Researcher: The target is a DNA gyrase inhibitor from the Terrabacteria group: MKAKIEKIPSCRIAYMRQIGPYGIANSQLMEKFKCWVKSNNLFNKTSIILGIAQDNPAFVKPENCRYDACLVLPDDYCVNTDEVNLSNISEGRYAVFKINHTAEAVQKAWTEIFLELEIKRFSLDETRPILERYTVELINNHYCEICVPIQ

The starting design is a 71-residue minibinder: RKKLSPEMFKKLEKEMNKKFDKLMKEYKKWKAEKGDDDDFFGDDDFPEGFLPVLIGIARSLLRKLKEEEEQ

Predicted structure:
């Protein structure tokens, strides 16, 4: 598996957050968030959904781990509700990996991504989180992207 | 700076597969109990958040393994 290098521009996001051990609660949150996106007619051909594990459980207690389900907002969209929080993602460089959107692919992909990162000796930026990225095109073709921040 | 040896990788892979199997067992149980529902991403079995977490843990464990070899 080969990385494609991408500079992802800064953007505004709307997000919901789960705090607690990473696991099925992440998927439950993403389902809730997708309902919110659909209900607000915010999913169209240019939409980008992100899943972000903000913490590394090797260093953060399970009860304090944060997972965010995010929508990249259109430039002029004003969110006027308490159902979601607002934030920004900084511009940065990423090693981007496209994987099949299946549980089986996750088992193979962590190994292949880890090895590619080691072989290419990317200078990883541990101050920024890894992104799970979904566009309409990726979803329709049963893919997702894993974006690993690099310096 | 330090290269990943085949033996280090096998040890890393063994530990990471244990973590993956535990997470996936819990995930599959939840999916089975959940039943059918509409999902905007389709009906794929994809455990959100697992991959970034596994990558982070793997890198932390690799760092520890490399430190142990610096004797």
């Amino acid at each position: 598996m080969k990385a494609k290098i991408e500079k992802i521009p800064s953007c505004r996001i709307a997000y919901m957050r789960q705090i607690g051990p990473y696991g099925i609660a992440n998927s439950q949150l993403m389902e809730k968030f997708k309902c919110w996106v659909k209900s607000n007619n915010l999913f169209n051909k240019t939409s980008i959904i992100l899943g972000i594990a903000q913490d590394n459980p090797a260093f953060v207690k399970p009860e304090n781990c944060r997972y965010d389900a995010c929508l990249v907002l259109p430039d002029d969209y004003c969110v006027n509700t308490d159902e979601v929080n607002l934030s920004n993602i900084s511009e940065g460089r990423y090693a981007v990996f496209k994987i099949n959107h299946t549980a089986e692919a996750v088992q193979k992909a962590w190994t292949e991504i880890f090895l590619e990162l080691e072989i290419k000796r990317f200078s990883l930026d541990e101050t920024r989180p890894i992104l799970e990225r979904y566009t309409v095109e990726l979803i329709n073709n049963h893919y997702c992207e894993i974006c690993v921040p690099i310096q | 700076r330090k290269k990943l040896s085949p033996e280090m990788f096998k040890k890393l892979e063994k530990e990471m597969n244990k973590k993956f199997d535990k997470l996936m067992k819990e995930y599959k149980k939840w999916k089975a109990e959940k039943g059918d529902d509409d999902d905007f991403f389709g009906d794929d079995d994809f455990p959100e958040g697992f991959l970034p977490v596994l990558i982070g843990i793997a890198r932390s464990l690799l760092r520890k393994l490399k430190e142990e070899e610096e004797q």

How does it sit?

Modeller: Its two helices lie against a nonpolar surface around target V106, W110 and F114, while the connecting loop reaches across target K34, H101 and Y134. These structures and all binding effects are model predictions, so experiments might show otherwise.

Researcher: Binder P47 rests on target A103 and V106, and binder L51 on V106, A109, W110 and I146. Any binding benefit from P47I/L51H?

Modeller: None; it's a predicted liability. I47 only grazes target S27, and H51 hydrogen-bonds to target E132 but leaves A109 and W110. That bond probably cannot repay the lost nonpolar packing.

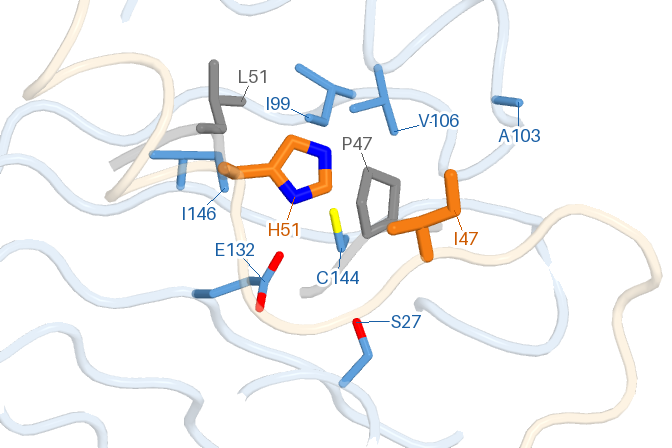
P47I/L51H near target V106, E132 and I146, with old side chains gray, new ones orange and target residues blue. The close-ups each come from a single predicted structure, whose polar contacts are dashed; the discussion ignores those that don't recur across predictions.

Researcher: Binder D45 shares a backbone hydrogen bond with target A103, and binder P52 sits against target I130 and E132. How does D45Y/P52D bind compared with the current lead?

Modeller: More weakly, by prediction. Y45 loses the bond, and D52 leaves I130 and puts a negative charge beside E132, which likely repels it.

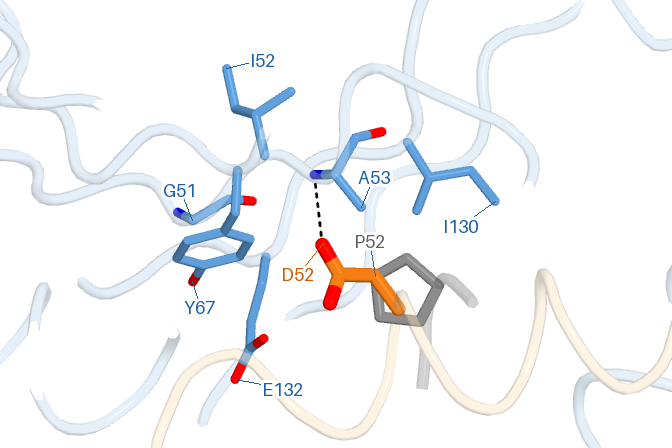
P52D near target I130 and E132.

Researcher: Binder M16 touches target W110, binder D37 neighbours like-charged target E31, and binder F41 nestles among target K34, I49, H101, Y134 and I139. Does M16A/D37P/F41S reduce affinity?

Modeller: Yes, predicted affinity falls. A16 still reaches W110, but P37 and S41 make no lasting contact. Losing the aromatic ring probably outweighs any relief from repulsion.

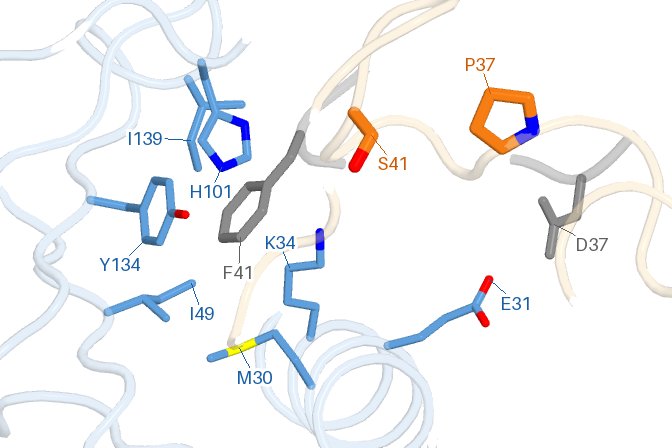
D37P/F41S near target E31, I49 and Y134.

Researcher: Binder L4 brushes target F114 and L115, and binder N17 brushes Q107 and W110. What does L4Q/N17E do to the interaction?

Modeller: It's predicted to loosen it. Q4 and E17 remain marginal, so their own contacts don't explain this, though elsewhere the backbone bond to target A103 disappears.

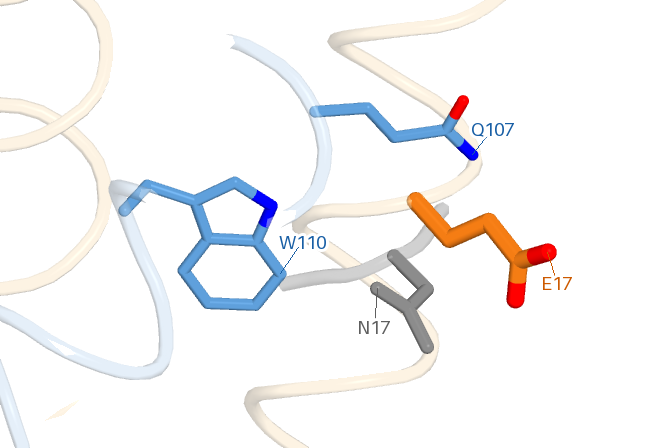
N17E near target Q107 and W110.

Researcher: Binder W30 covers target I24, S27, Q28 and E31, and binder K34 forms a salt bridge with that glutamate. Any benefit from W30Y/K34R?

Modeller: No predicted benefit or harm, so the current lead stays. Y30 keeps I24 and Q28, while R34 hardly reaches E31. Binder D37 and D39 no longer crowd that acid, perhaps offsetting the losses.

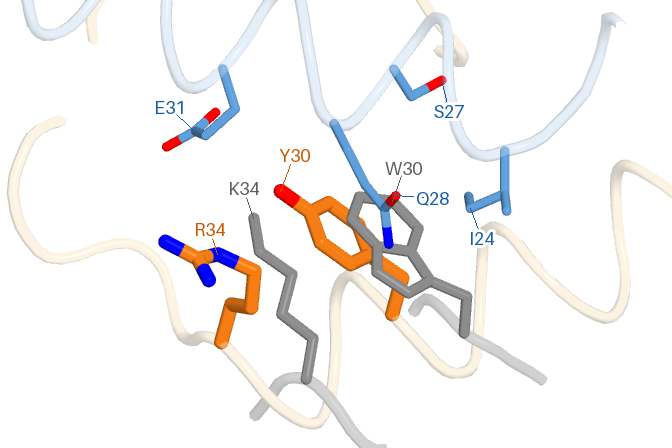
W30Y/K34R near target I24, Q28 and E31.

Researcher: Binder M16 meets target W110, binder F20 meets V106 and Q107, and binder E48 meets M30. Describe how M16W/F20H/E48V binds against the current lead.

Modeller: It's expected to bind more weakly. W16, H20 and V48 add hydrogen bonds to target Q107, A103 and S27 respectively, but the loop loses its A103 bond and I99 contact. The gains may come at the expense of loop fit.

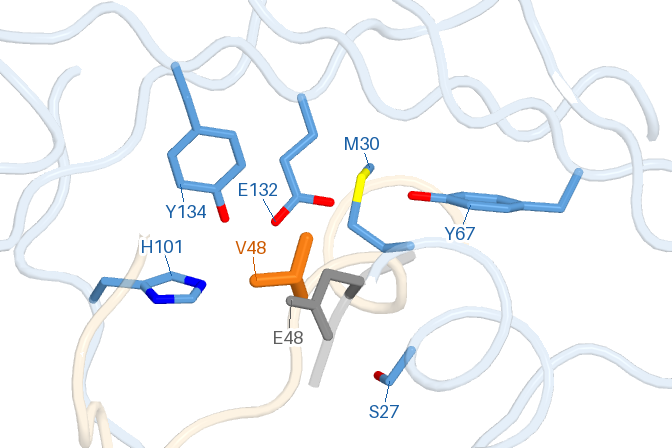
E48V near target S27, M30 and Y134.

Researcher: Binder L4 is peripheral, D45 bonds to target A103, and binder L51 fills the patch by target W110. Does L4Q/D45A/L51Q reduce affinity?

Modeller: Yes, computed affinity decreases. Q4 gains target E118, but A45 loses the bond and Q51 keeps only target V106 and I146. A polar amide probably suits that greasy patch poorly.

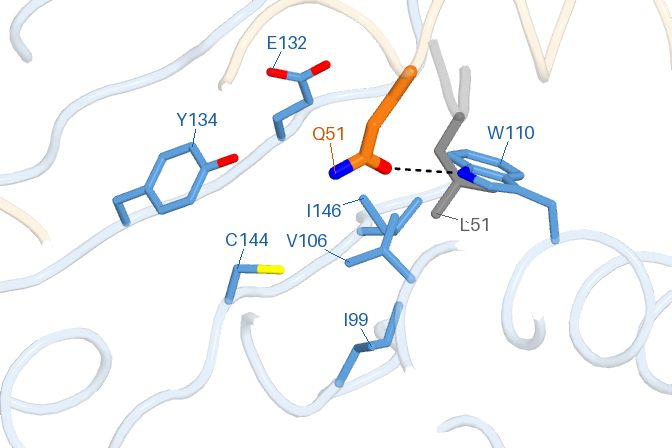
L51Q near target V106, W110 and I146.

Researcher: Binder F20 lies on target V106 and Q107, and binder F40 on target K34, V37, K38 and F43. Say what F20Y/F40I does to the interaction.

Modeller: It tightens the modelled interaction, and this candidate becomes the current lead. Both residues keep their partners, and binder D39 now also presses against target K34. Isoleucine may fit that surface better, but neither substitution is tested alone.

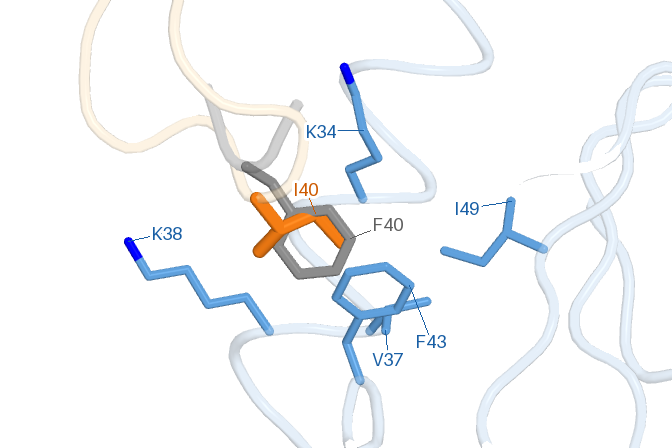
F40I near target K34, V37, K38 and F43.

Researcher: Binder L4 still skims target F114 and L115, binder Y20 touches V106 and Q107, and binder L51 touches I99, V106, A109, W110 and I146. Any benefit from L4I/Y20F/L51I?

Modeller: Yes, a predicted benefit, making this the current lead, with F40I retained. I4 has no stable contact, the restored F20 keeps the same partners, and I51 holds target V106, W110 and I146. Shape may matter, but the contacts don't explain the gain.

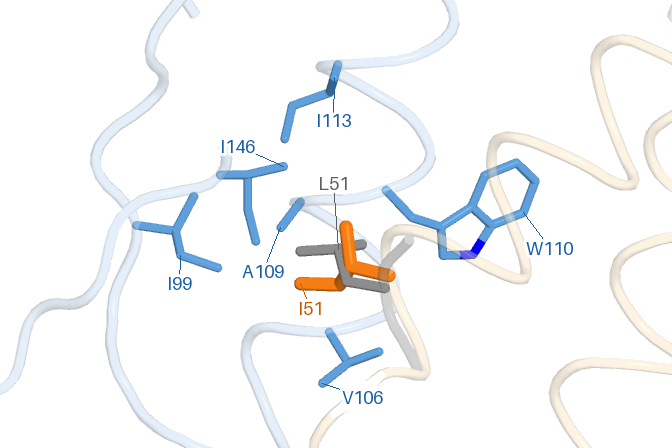
L51I near target V106, W110 and I146.

Researcher: Binder E48 now hydrogen-bonds to target N26 and S27, and binder P52 meets I130 and E132. Binder R59 lies along target F114 and L124 and pairs with E126. How does E48W/P52S/R59A compare?

Modeller: Predicted binding is far weaker. W48 spreads onto target H101 and Y134, and S52 adds hydrogen bonds, but A59 keeps only F114. Losing the E126 salt bridge and the N26 bond plausibly contributes.

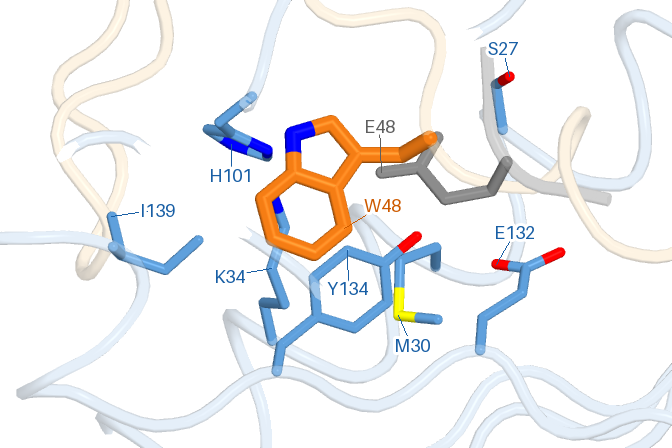
E48W near target M30, H101 and Y134.

Researcher: Binder M16 contacts target W110, and binder D44 hydrogen-bonds to target H101 and H142. Does M16V/D44R reduce affinity?

Modeller: Yes, predicted affinity drops sharply. V16 keeps W110, and R44 bonds to H101 but loses H142. A short carboxylate probably bridges these histidines better than a long, positive side chain.

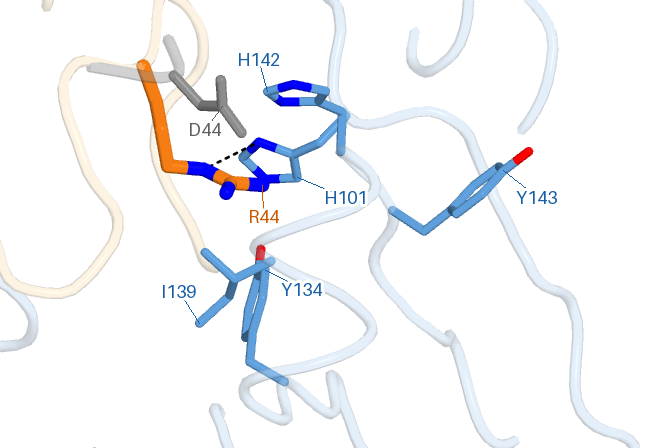
D44R near target H101 and H142.

Researcher: Binder K34 pairs with target E31, D44 with those histidines, and binder E48 with target N26 and S27. What does K34R/D44P/E48F do to the interaction?

Modeller: It loosens it greatly in the prediction. R34 keeps the salt bridge, but P44 bonds to neither histidine and F48 bonds only through its backbone. Binder F41 also leaves target H101 and Y134, suggesting a poorly seated loop.

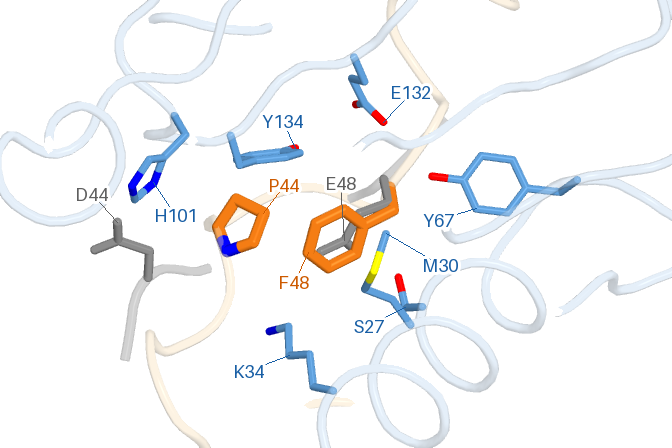
D44P/E48F near target S27, H101 and Y134.

Researcher: Binder D44 holds the histidines, binder F50 touches target G23, and binder R59 bridges to target E126. Any benefit from D44L/F50Y/R59F?

Modeller: None; it's a large predicted liability. L44 rests on target H101 and Y134, Y50 makes only glancing contacts, and binder F59 meets target F114, L117 and L124. Added packing apparently cannot replace the hydrogen bonds and salt bridge.

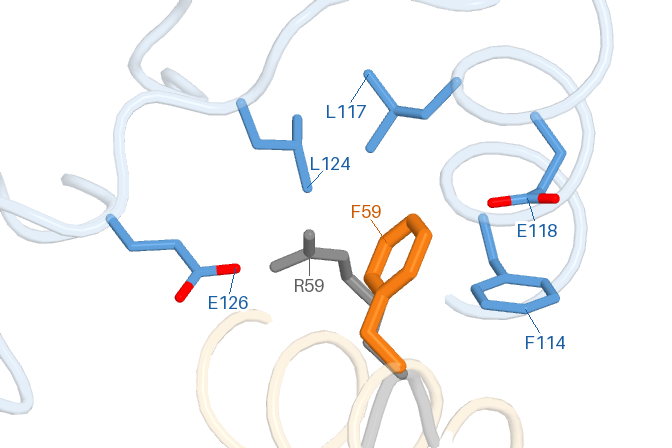
R59F near target F114, L117, L124 and E126.

Researcher: Binder K34 leans on and pairs with target E31, while binder D45 bonds to target A103. Describe how K34R/D45E binds beside the current lead.

Modeller: More weakly, as modelled. R34 retains the salt bridge without the packing, and E45 has no persistent contact. Keeping the charge at position 45 seems insufficient to preserve the backbone bond.

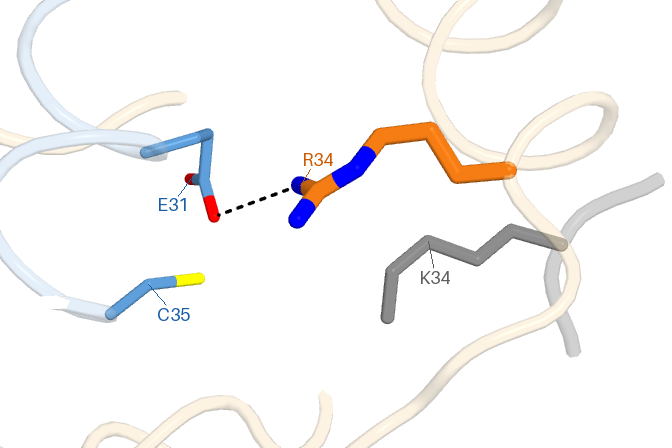
K34R near target E31 and C35, with the old binder laid onto the new pose.

Researcher: Binder E48 bonds to target N26 and S27, binder V53 touches Y22 and P57, and binder R59 reaches F114, L124 and E126. Does E48S/V53F/R59T reduce affinity?

Modeller: Yes, computed affinity falls steeply. S48 finds hydrogen bonds to target K34 and Y134, but F53 keeps only Y22 and T59 disengages. The whole binder shifts, perhaps from added bulk combined with the lost arginine.

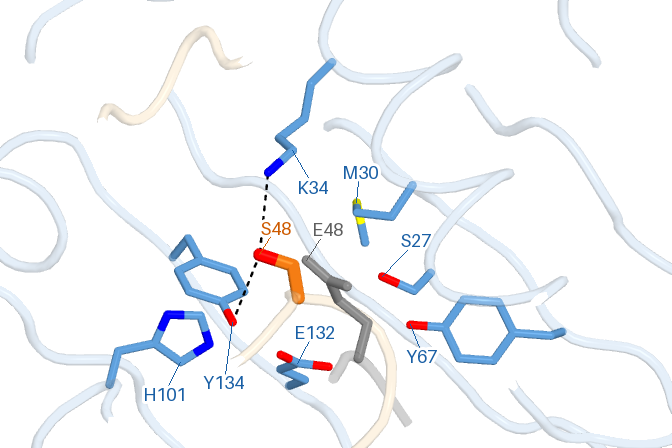
E48S near target S27, K34 and Y134.

Researcher: Binder L23 grazes target Y22 and G23, binder F46 sits among I99, H101, T102, Y134 and C144, and binder I51 occupies the W110 patch. Say what L23V/F46G/I51L does.

Modeller: It's predicted to loosen the interaction severely. V23 contacts G23 and L51 regains target A109, while G46 offers only backbone bonds to H101. Removing the ring likely empties a pocket and makes the loop floppier.

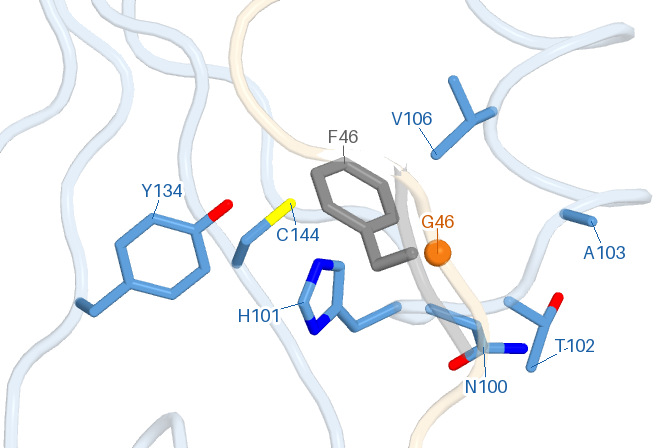
F46G near target H101, T102, Y134 and C144.

Researcher: Binder E48 engages target N26, S27 and M30, and the backbone of binder G56 bonds to target N56. Any benefit from E48F/G56T?

Modeller: None; the predicted penalty is large. F48 moves to target H101 and Y134, and T56 touches N56 without bonding. Trading hydrogen bonds for bulk may unsettle the fit.

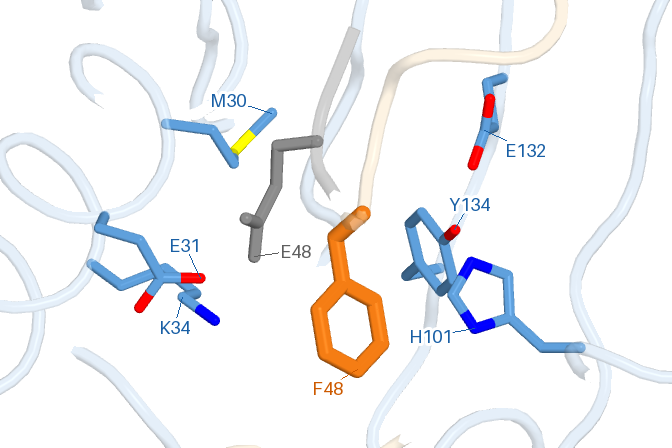
E48F near target H101 and Y134, with the old binder laid onto the new pose.

Researcher: Binder M16, K34 and D45 engage target W110, E31 and A103 respectively. How does M16L/K34Y/D45S bind relative to the current lead?

Modeller: Much more weakly, by prediction. L16 keeps W110, but Y34 loses the salt bridge and S45 merely brushes target H101. The two lost polar links are the likely cost.

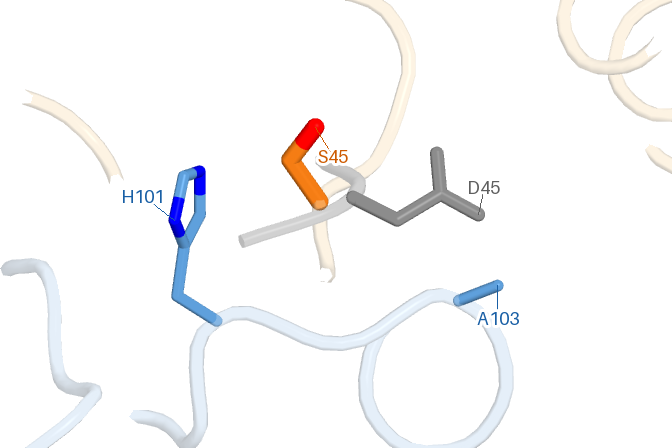
D45S near target H101 and A103.

Researcher: Binder N17 scarcely reaches target Q107, and binder P52 rests on target I130 and E132. Does N17Q/P52S reduce affinity?

Modeller: Yes, expected affinity decreases, although Q17 hydrogen-bonds to Q107 and S52 to E132. Proline's ring may brace the start of the second helix and pack in a way those bonds cannot replace.

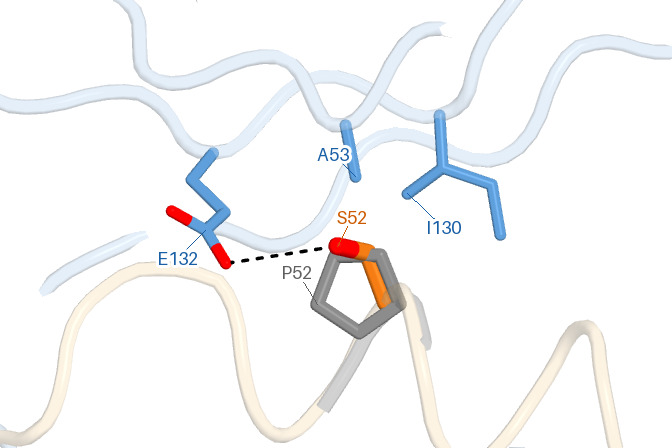
P52S near target A53, I130 and E132.

Researcher: Which candidate is best overall?

Modeller: The one carrying L4I/F40I/L51I, predicted to bind far better than the start, with a confidently modelled interface: RKKISPEMFKKLEKEMNKKFDKLMKEYKKWKAEKGDDDDIFGDDDFPEGFIPVLIGIARSLLRKLKEEEEQ

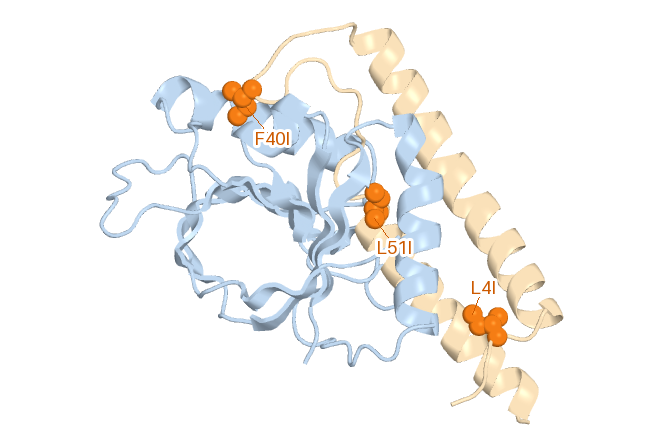
The final complex, with the target pale blue, the binder pale orange and the L4I/F40I/L51I side chains as orange spheres.

Researcher: What does this target want from a binder?

Modeller: The predictions favor nonpolar packing framed by specific polar links, though substitutions always come in groups, so individual roles are inferred. On the binder, that means isoleucine at 40 against target V37 and F43, isoleucine at 51 against target V106, W110 and I146, aromatic rings at 41 and 46, and proline at 52.

They also favor keeping binder D44 for the target histidines, D45 for the backbone bond to target A103, and E48 for target N26 and S27, with positive side chains at binder 34 and 59 facing target E31 and E126. They disfavor polar residues at binder 51, an acid beside target E132, stripping the rings from binder 41 or 46, and exchanging those polar links for extra bulk.